Engineer: What is the target, and where does the binder sit on it?

Analyst: It is a DUF3848 domain-containing protein from Bacillota. The site is mostly helical, with a short connecting loop, and has a hydrophobic patch bordered by polar and charged side chains. Every structure and outcome discussed here is computed, and none comes from an assay.

Engineer: The target sequence is: MNYQEYRQSLNQRLTDKVQRELSSFREEMQAKTPQEIYDAAYQIAMKNEIADCFSNADYSPQAAKAFMKSPNLLQDVYEEWLGREDSHMDELRQTIADFKSYMVKTEKILSGKER

The starting design, a minibinder of 77 residues, is: PTRQELFERDLKRAYRQFGIEQVAAVEQVILDVSEAAGGAENDDSDEIMDKIMDALEVLRVKYAAIVAKIKAKYGVN

How do they meet?

Analyst: On binder helix 1, V23, V26, E27, I30 and L31 cover target I37, Y38, A41, Y42 and I44, while F18 and Q22 reach target E49. On helix 2, S45, I48, M49, D50 and M53 face the target stretch from R26 to I37, and L56 and R60 meet target N48 and D52. Each mutant is compared with the parent sequence, meaning the best design up to that point.

Engineer: What does Q22N do in binder helix 1?

Analyst: The mutant ranks far lower and is set aside. Q22 lies against target A45 and hydrogen bonds to target N48 and E49. Asparagine keeps the amide but is one carbon shorter, so reach may be the problem. That is only an inference, since the mutant cannot be placed reliably on the target.

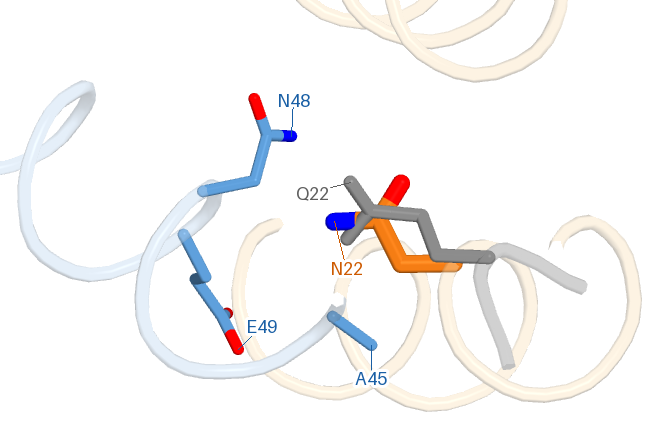
Binder Q22N beside target A45, N48 and E49, with the old side chain gray, the new one orange and target residues blue. The close-ups each come from a single predicted structure, whose polar contacts are dashed; the text follows the consensus of the predictions, so the two can differ.

Engineer: What about S45F with R60E, both in helix 2?

Analyst: This is expected to be a much weaker binder, so the parent sequence stays. S45 touches target Q30 and hydrogen bonds to the backbone of target K32, while R60 rests against target D52. The mutant has no dependable bound arrangement. Phenylalanine may crowd the target loop and glutamate may repel D52, but their effects cannot be separated.

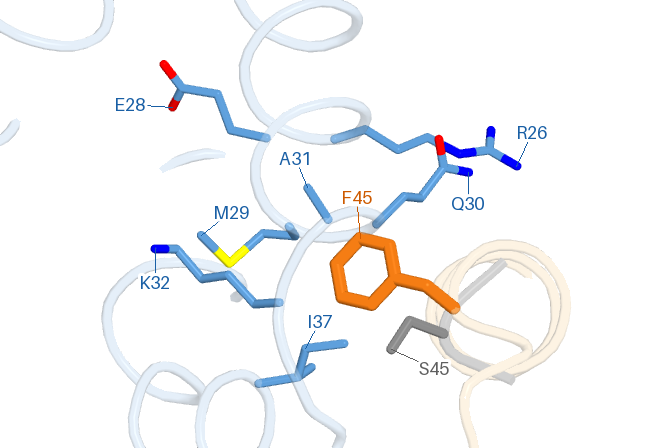
Binder S45F, laid onto the parent sequence's pose, near target M29, Q30, A31 and K32.

Engineer: How does I30V in helix 1 fare?

Analyst: It is predicted to stabilize the complex and is carried forward. Valine keeps isoleucine's contacts with target I37 and Y38 and adds P34. Elsewhere, binder N42 meets target T33 and binder R60 forms a salt bridge with target D52, while binder Q22 and M49 lose contact with target A45 and R26, respectively. The smaller hydrophobic side chain may let the binder settle differently on the patch.

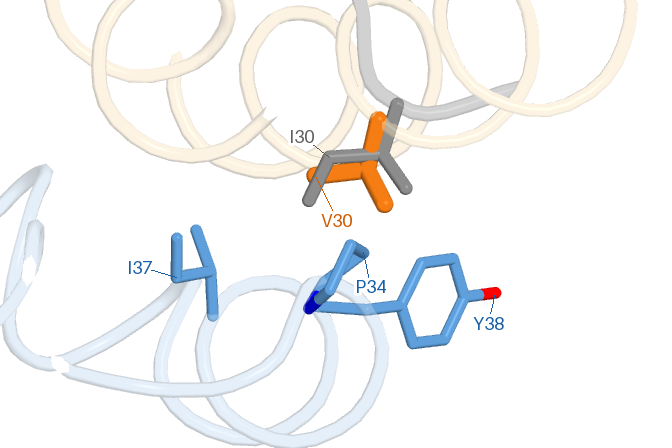
Binder I30V with target P34, I37 and Y38.

Engineer: And L31A in helix 1 with D46K in helix 2?

Analyst: The pair ranks about level with the parent sequence and is not kept. Alanine gives up leucine's contact with target Y38, while position 46 touches target Q30 either way. Binder E27 also loses target A41, and the N42 contact and R60 salt bridge disappear. The mutations could both be neutral, or they could cancel.

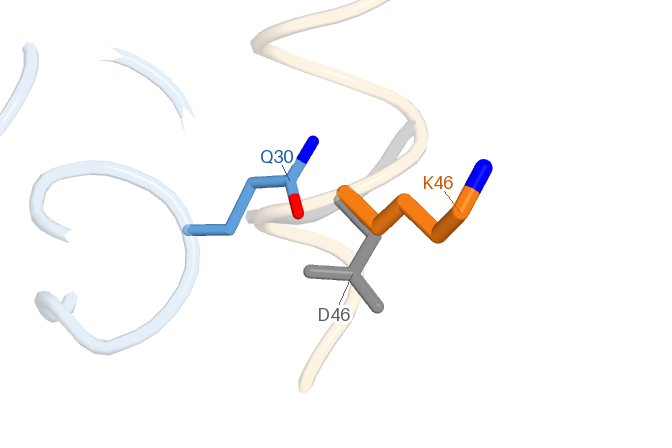
Binder D46K, from the double mutant, with target Q30.

Engineer: What does D46K do alone?

Analyst: It ranks higher and joins the parent sequence. Both side chains lie against target Q30, so the contacts do not explain the gain. Removing a negative charge from an acidic stretch of the binder may help. The comparison also suggests that L31A has a cost that offsets this benefit.

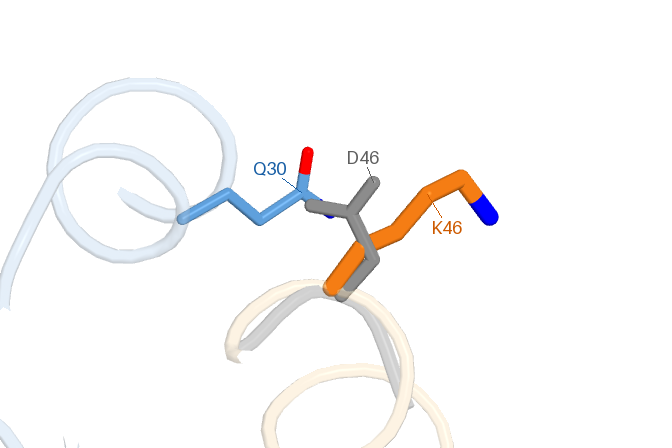
Binder D46K as a single mutation, with target Q30.

Engineer: What happens with L31Y?

Analyst: That mutation is predicted to destabilize the complex, so leucine stays. L31 rests on target Y38, whereas tyrosine finds no lasting contact. Alanine loses the same contact, which suggests that a medium-sized aliphatic side chain fits against this ring better than a tiny or a bulky one.

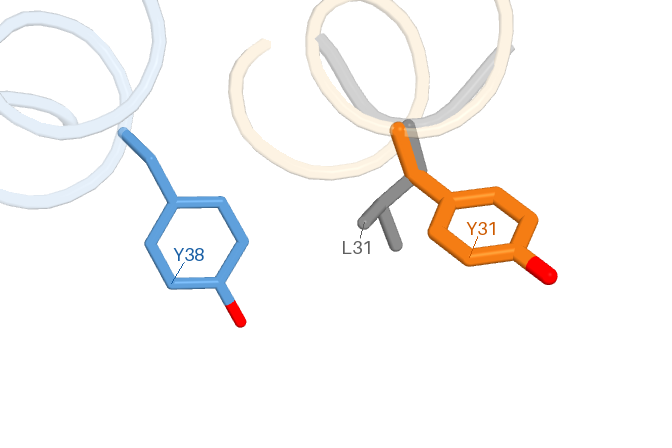
Binder L31Y with target Y38.

Engineer: And D43A, in the loop between the binder's helices?

Analyst: The mutant is expected to be a stronger binder and becomes the parent sequence. Aspartate has no stable target contact, and alanine only grazes target P34, which explains little. One possibility is that shedding a carboxylate makes it easier to bring this loop near a nonpolar surface.

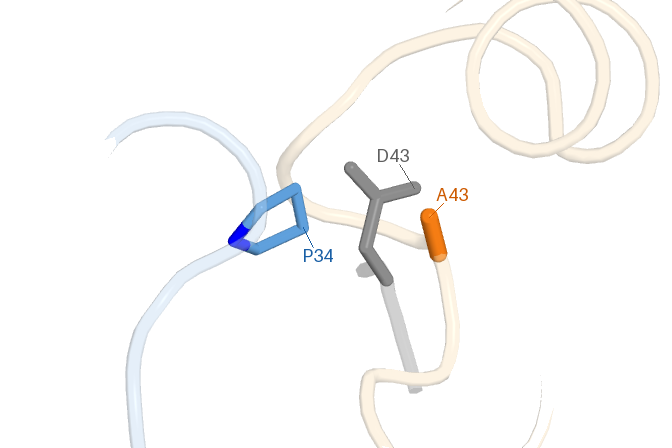
Binder D43A with target P34.

Engineer: How about M49Q together with R60Y in helix 2?

Analyst: They rank far lower, and neither is retained. M49 reaches target R26, M29, Q30, I37 and I44, but glutamine holds only M29 and Q30. Y60 still touches target D52 and adds a hydrogen bond to the backbone of target N48. Binder A43 settles against target P34, and binder K46 loses target Q30. A polar amide plausibly suits the two isoleucines poorly, though R60Y may share the blame.

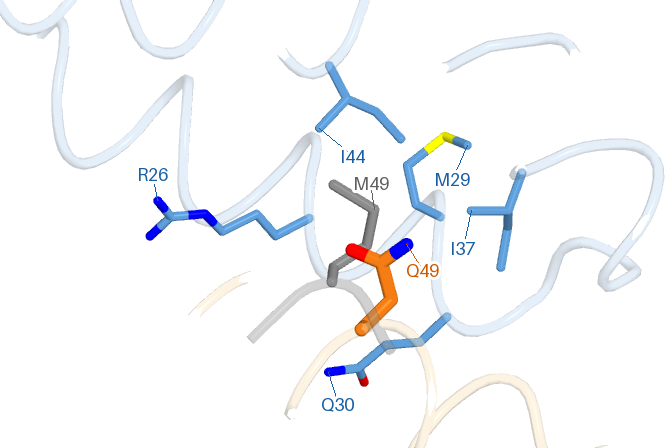
Binder M49Q among target R26, M29, Q30, I37 and I44.

Engineer: What does the charge reversal E27K do in helix 1?

Analyst: Predicted binding is essentially unchanged, and the parent sequence stands. Glutamate and lysine both lie along target Y38 and A41. The contact probably relies on the carbon stem that both have, with little regard for the charge at its tip.

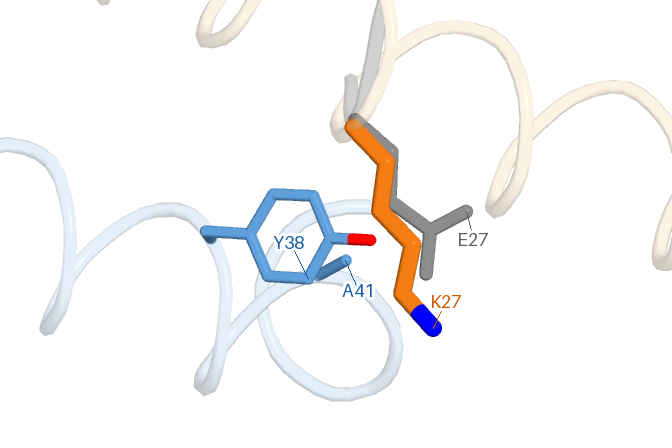
Binder E27K with target Y38 and A41.

Engineer: And F18H in helix 1 combined with K46L in helix 2?

Analyst: This mutant ranks about the same and is not adopted. Histidine only brushes target E49, where phenylalanine makes fuller contact. Leucine keeps lysine's contact with target Q30, and binder V23 picks up target A41. Unless the mutations offset each other, position 46 may not need a positive charge.

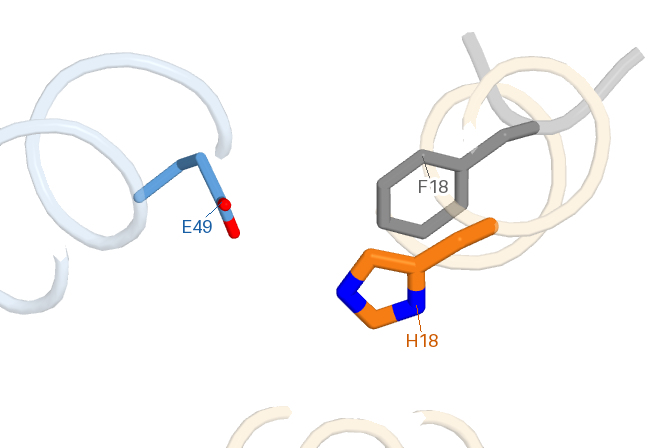
Binder F18H with target E49.

Engineer: What about A40R in the binder loop?

Analyst: It is predicted to leave the complex about as stable as before, so alanine remains. A light touch on target P34 gives way to a hydrogen bond with target Q35. Such bonds compete with water at an interface edge, which may be why this one brings no clear gain.

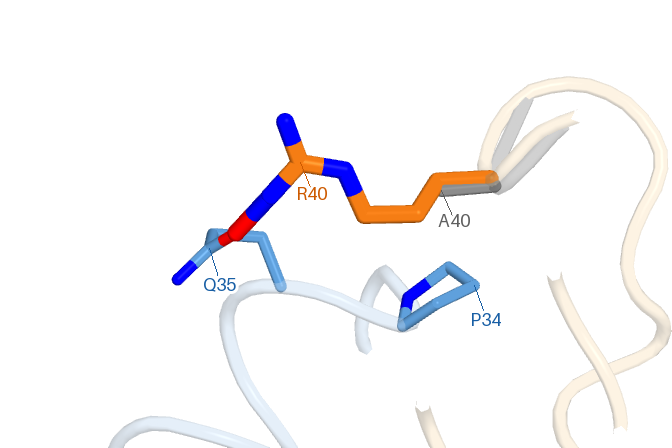
Binder A40R with target P34 and Q35.

Engineer: How does Y15L in helix 1 compare?

Analyst: It ranks alongside the parent sequence, which is retained. Tyrosine hydrogen bonds to target R93, outside the main site, and leucine makes no persistent contact. That outlying bond appears dispensable.

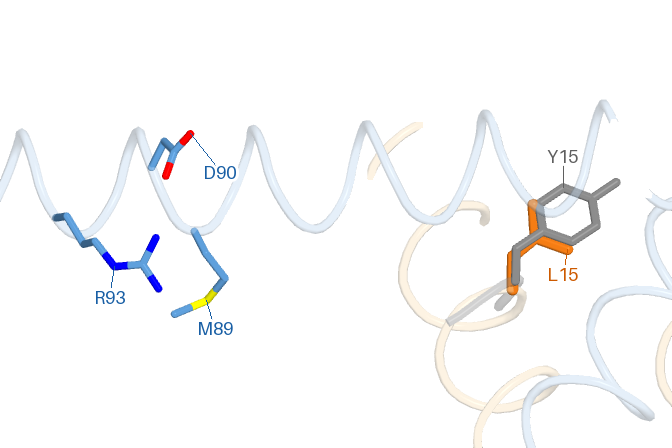
Binder Y15L near target M89, D90 and R93.

Engineer: What if L31Y is paired with I48M in helix 2?

Analyst: The result is expected to be a weaker binder and is dropped. Position 31 again loses target Y38. Methionine preserves isoleucine's contacts with target P34 and I37, and binder A40 gains contact with P34. Since L31Y alone ranks lower in an earlier parent sequence, it is the likelier cause, and the effect of I48M remains unknown.

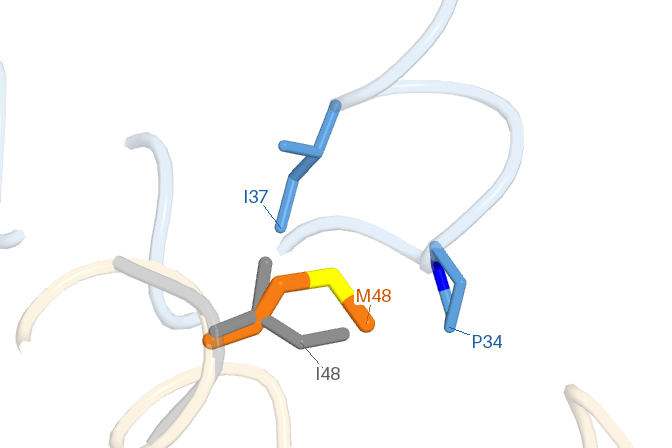
Binder I48M with target P34 and I37.

Engineer: And K12Q in helix 1?

Analyst: The ranking hardly moves, and lysine stays. K12 only skims target D90, and glutamine has no regular partner on the target. The opposite charges seem too loosely associated to matter.

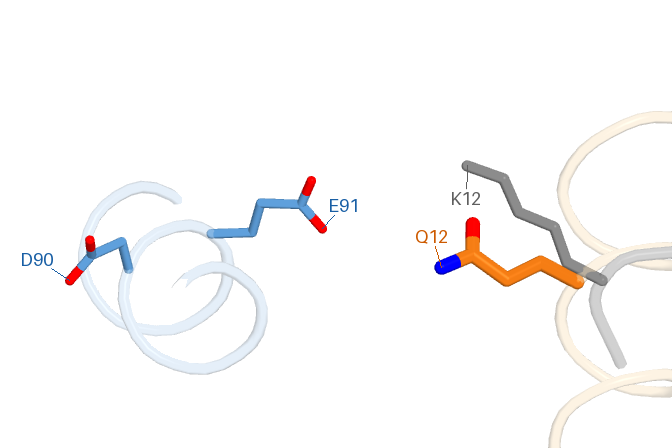
Binder K12Q near target D90 and E91.

Engineer: What does Q22M do?

Analyst: It is expected to bind about as well as the parent sequence and is not taken up. A hydrogen bond to target E49 becomes a packing contact with that residue. Binder R60 gains a salt bridge to target D52, and binder M49 loses target R26. Set beside Q22N, although the parent sequences differ, this suggests that length matters more here than the amide.

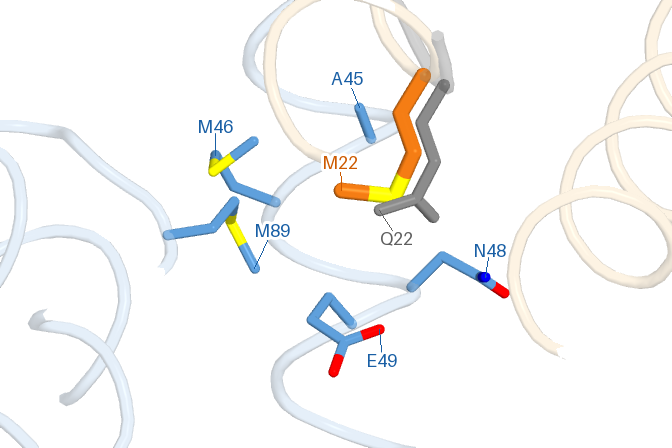
Binder Q22M near target A45, N48 and E49.

Engineer: How about E27K with M53F in helix 2?

Analyst: Together they are predicted to stabilize the complex, and both enter the parent sequence. K27 keeps the contacts with target Y38 and A41. Where M53 touches only target R26, phenylalanine spans L22, R26, I44 and N48. Binder R60 gains salt bridges to target E49 and D52, while binder Q22 loses its bond to E49 and binder M49 loses R26. E27K alone makes no clear difference in the same background, so M53F probably supplies the gain, perhaps because its ring fills space between the target's helices.

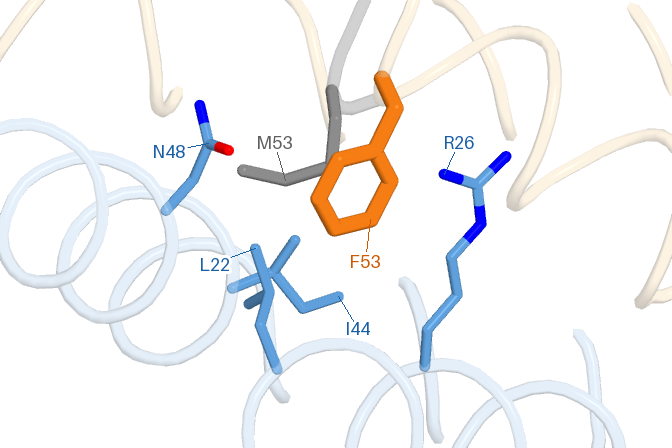
Binder M53F among target L22, R26, I44 and N48.

Engineer: What about V58A, further along helix 2?

Analyst: Its rank is much the same, and valine is kept. Neither side chain holds a contact with the target, so trimming this position seems to leave the interface alone.

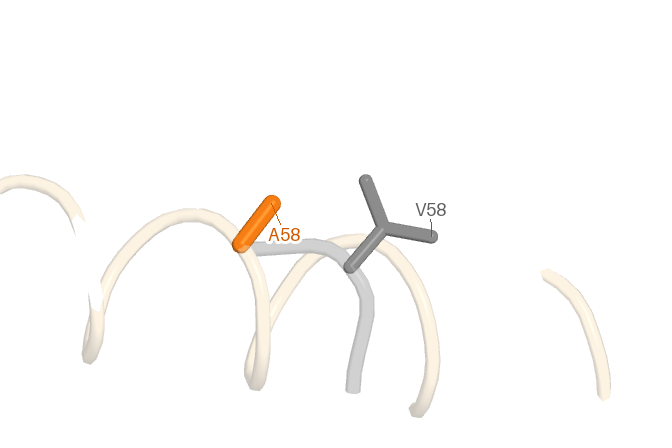
Binder V58A, with no target residue near enough to be drawn.

Engineer: And M49R?

Analyst: It ranks lower, so methionine stays. Arginine touches target R26 and M29 and hydrogen bonds to Q30, but gives up methionine's contacts with I37 and I44. Binder D50 loses its salt bridge to target R26, and binder F53 trades target L22 for M29. Glutamine at 49 loses the same isoleucines, which supports the inference that this position needs a hydrophobic side chain.

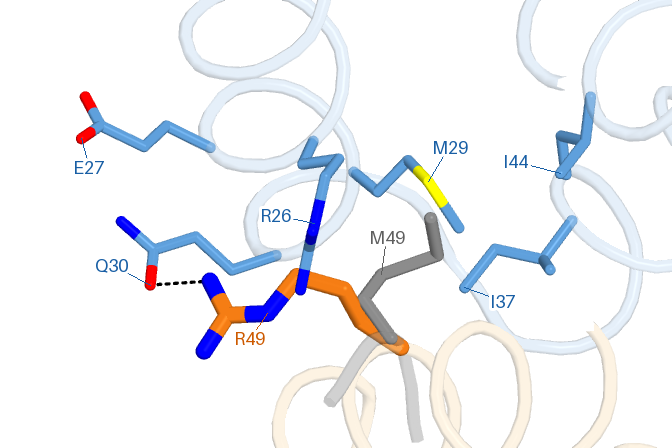
Binder M49R among target R26, M29, Q30, I37 and I44.

Engineer: What does P1W do at the binder's N terminus?

Analyst: No real change in binding is predicted, and the parent sequence stands. Neither proline nor tryptophan engages the target consistently, so the large ring apparently has nothing to work against.

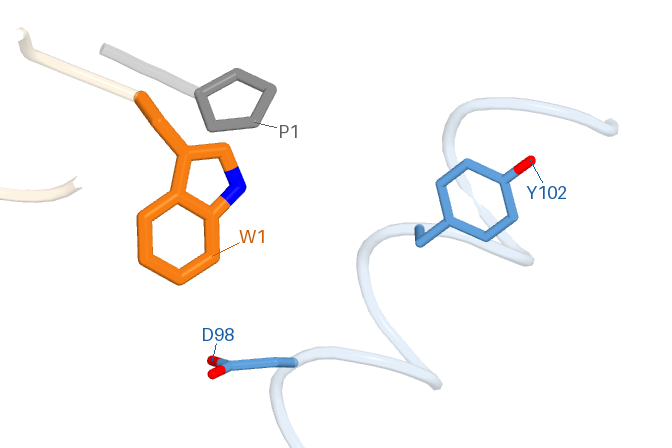
Binder P1W with target D98 and Y102.

Engineer: Which design ranks highest overall?

Analyst: The one carrying E27K, I30V, D43A, D46K and M53F. It ranks far above the starting design, and its interface is predicted with confidence. Its sequence is: PTRQELFERDLKRAYRQFGIEQVAAVKQVVLDVSEAAGGAENADSKEIMDKIFDALEVLRVKYAAIVAKIKAKYGVN

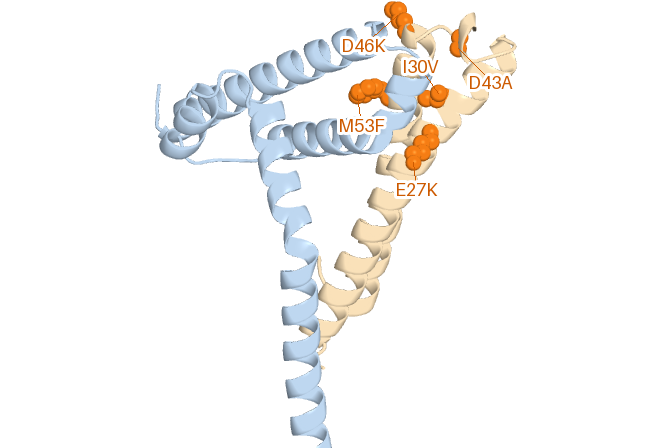
The whole final complex, with the target pale blue, the binder pale orange and side chains that differ from the start as orange spheres.

Engineer: So what does this target want from a binder?

Analyst: The predictions favor a hydrophobic center with closely matched sizes. On binder helix 1, that means valine at 30 against target P34, I37 and Y38, and leucine at 31 against Y38, with V23 and V26 covering target Y42, A41 and I44. On helix 2, it means a flexible, nonpolar methionine at 49 reaching target I37 and I44, I48 beside it, and an aromatic ring at 53 among target L22, R26, I44 and N48.

Around that center, the favored model has binder S45 bonded to the backbone of target K32, binder D50 paired with target R26, and binder R60 paired with target E49 and D52, though no single mutation isolates those roles. The predictions also prefer a long side chain at binder position 22 and the replacement of aspartate at 43 and 46, while 27 accepts either charge and the changes at 1, 12, 15, 40 and 58 matter little. They argue against asparagine at 22, tyrosine and probably alanine at 31, polar or charged replacements at 49, and S45F combined with R60E.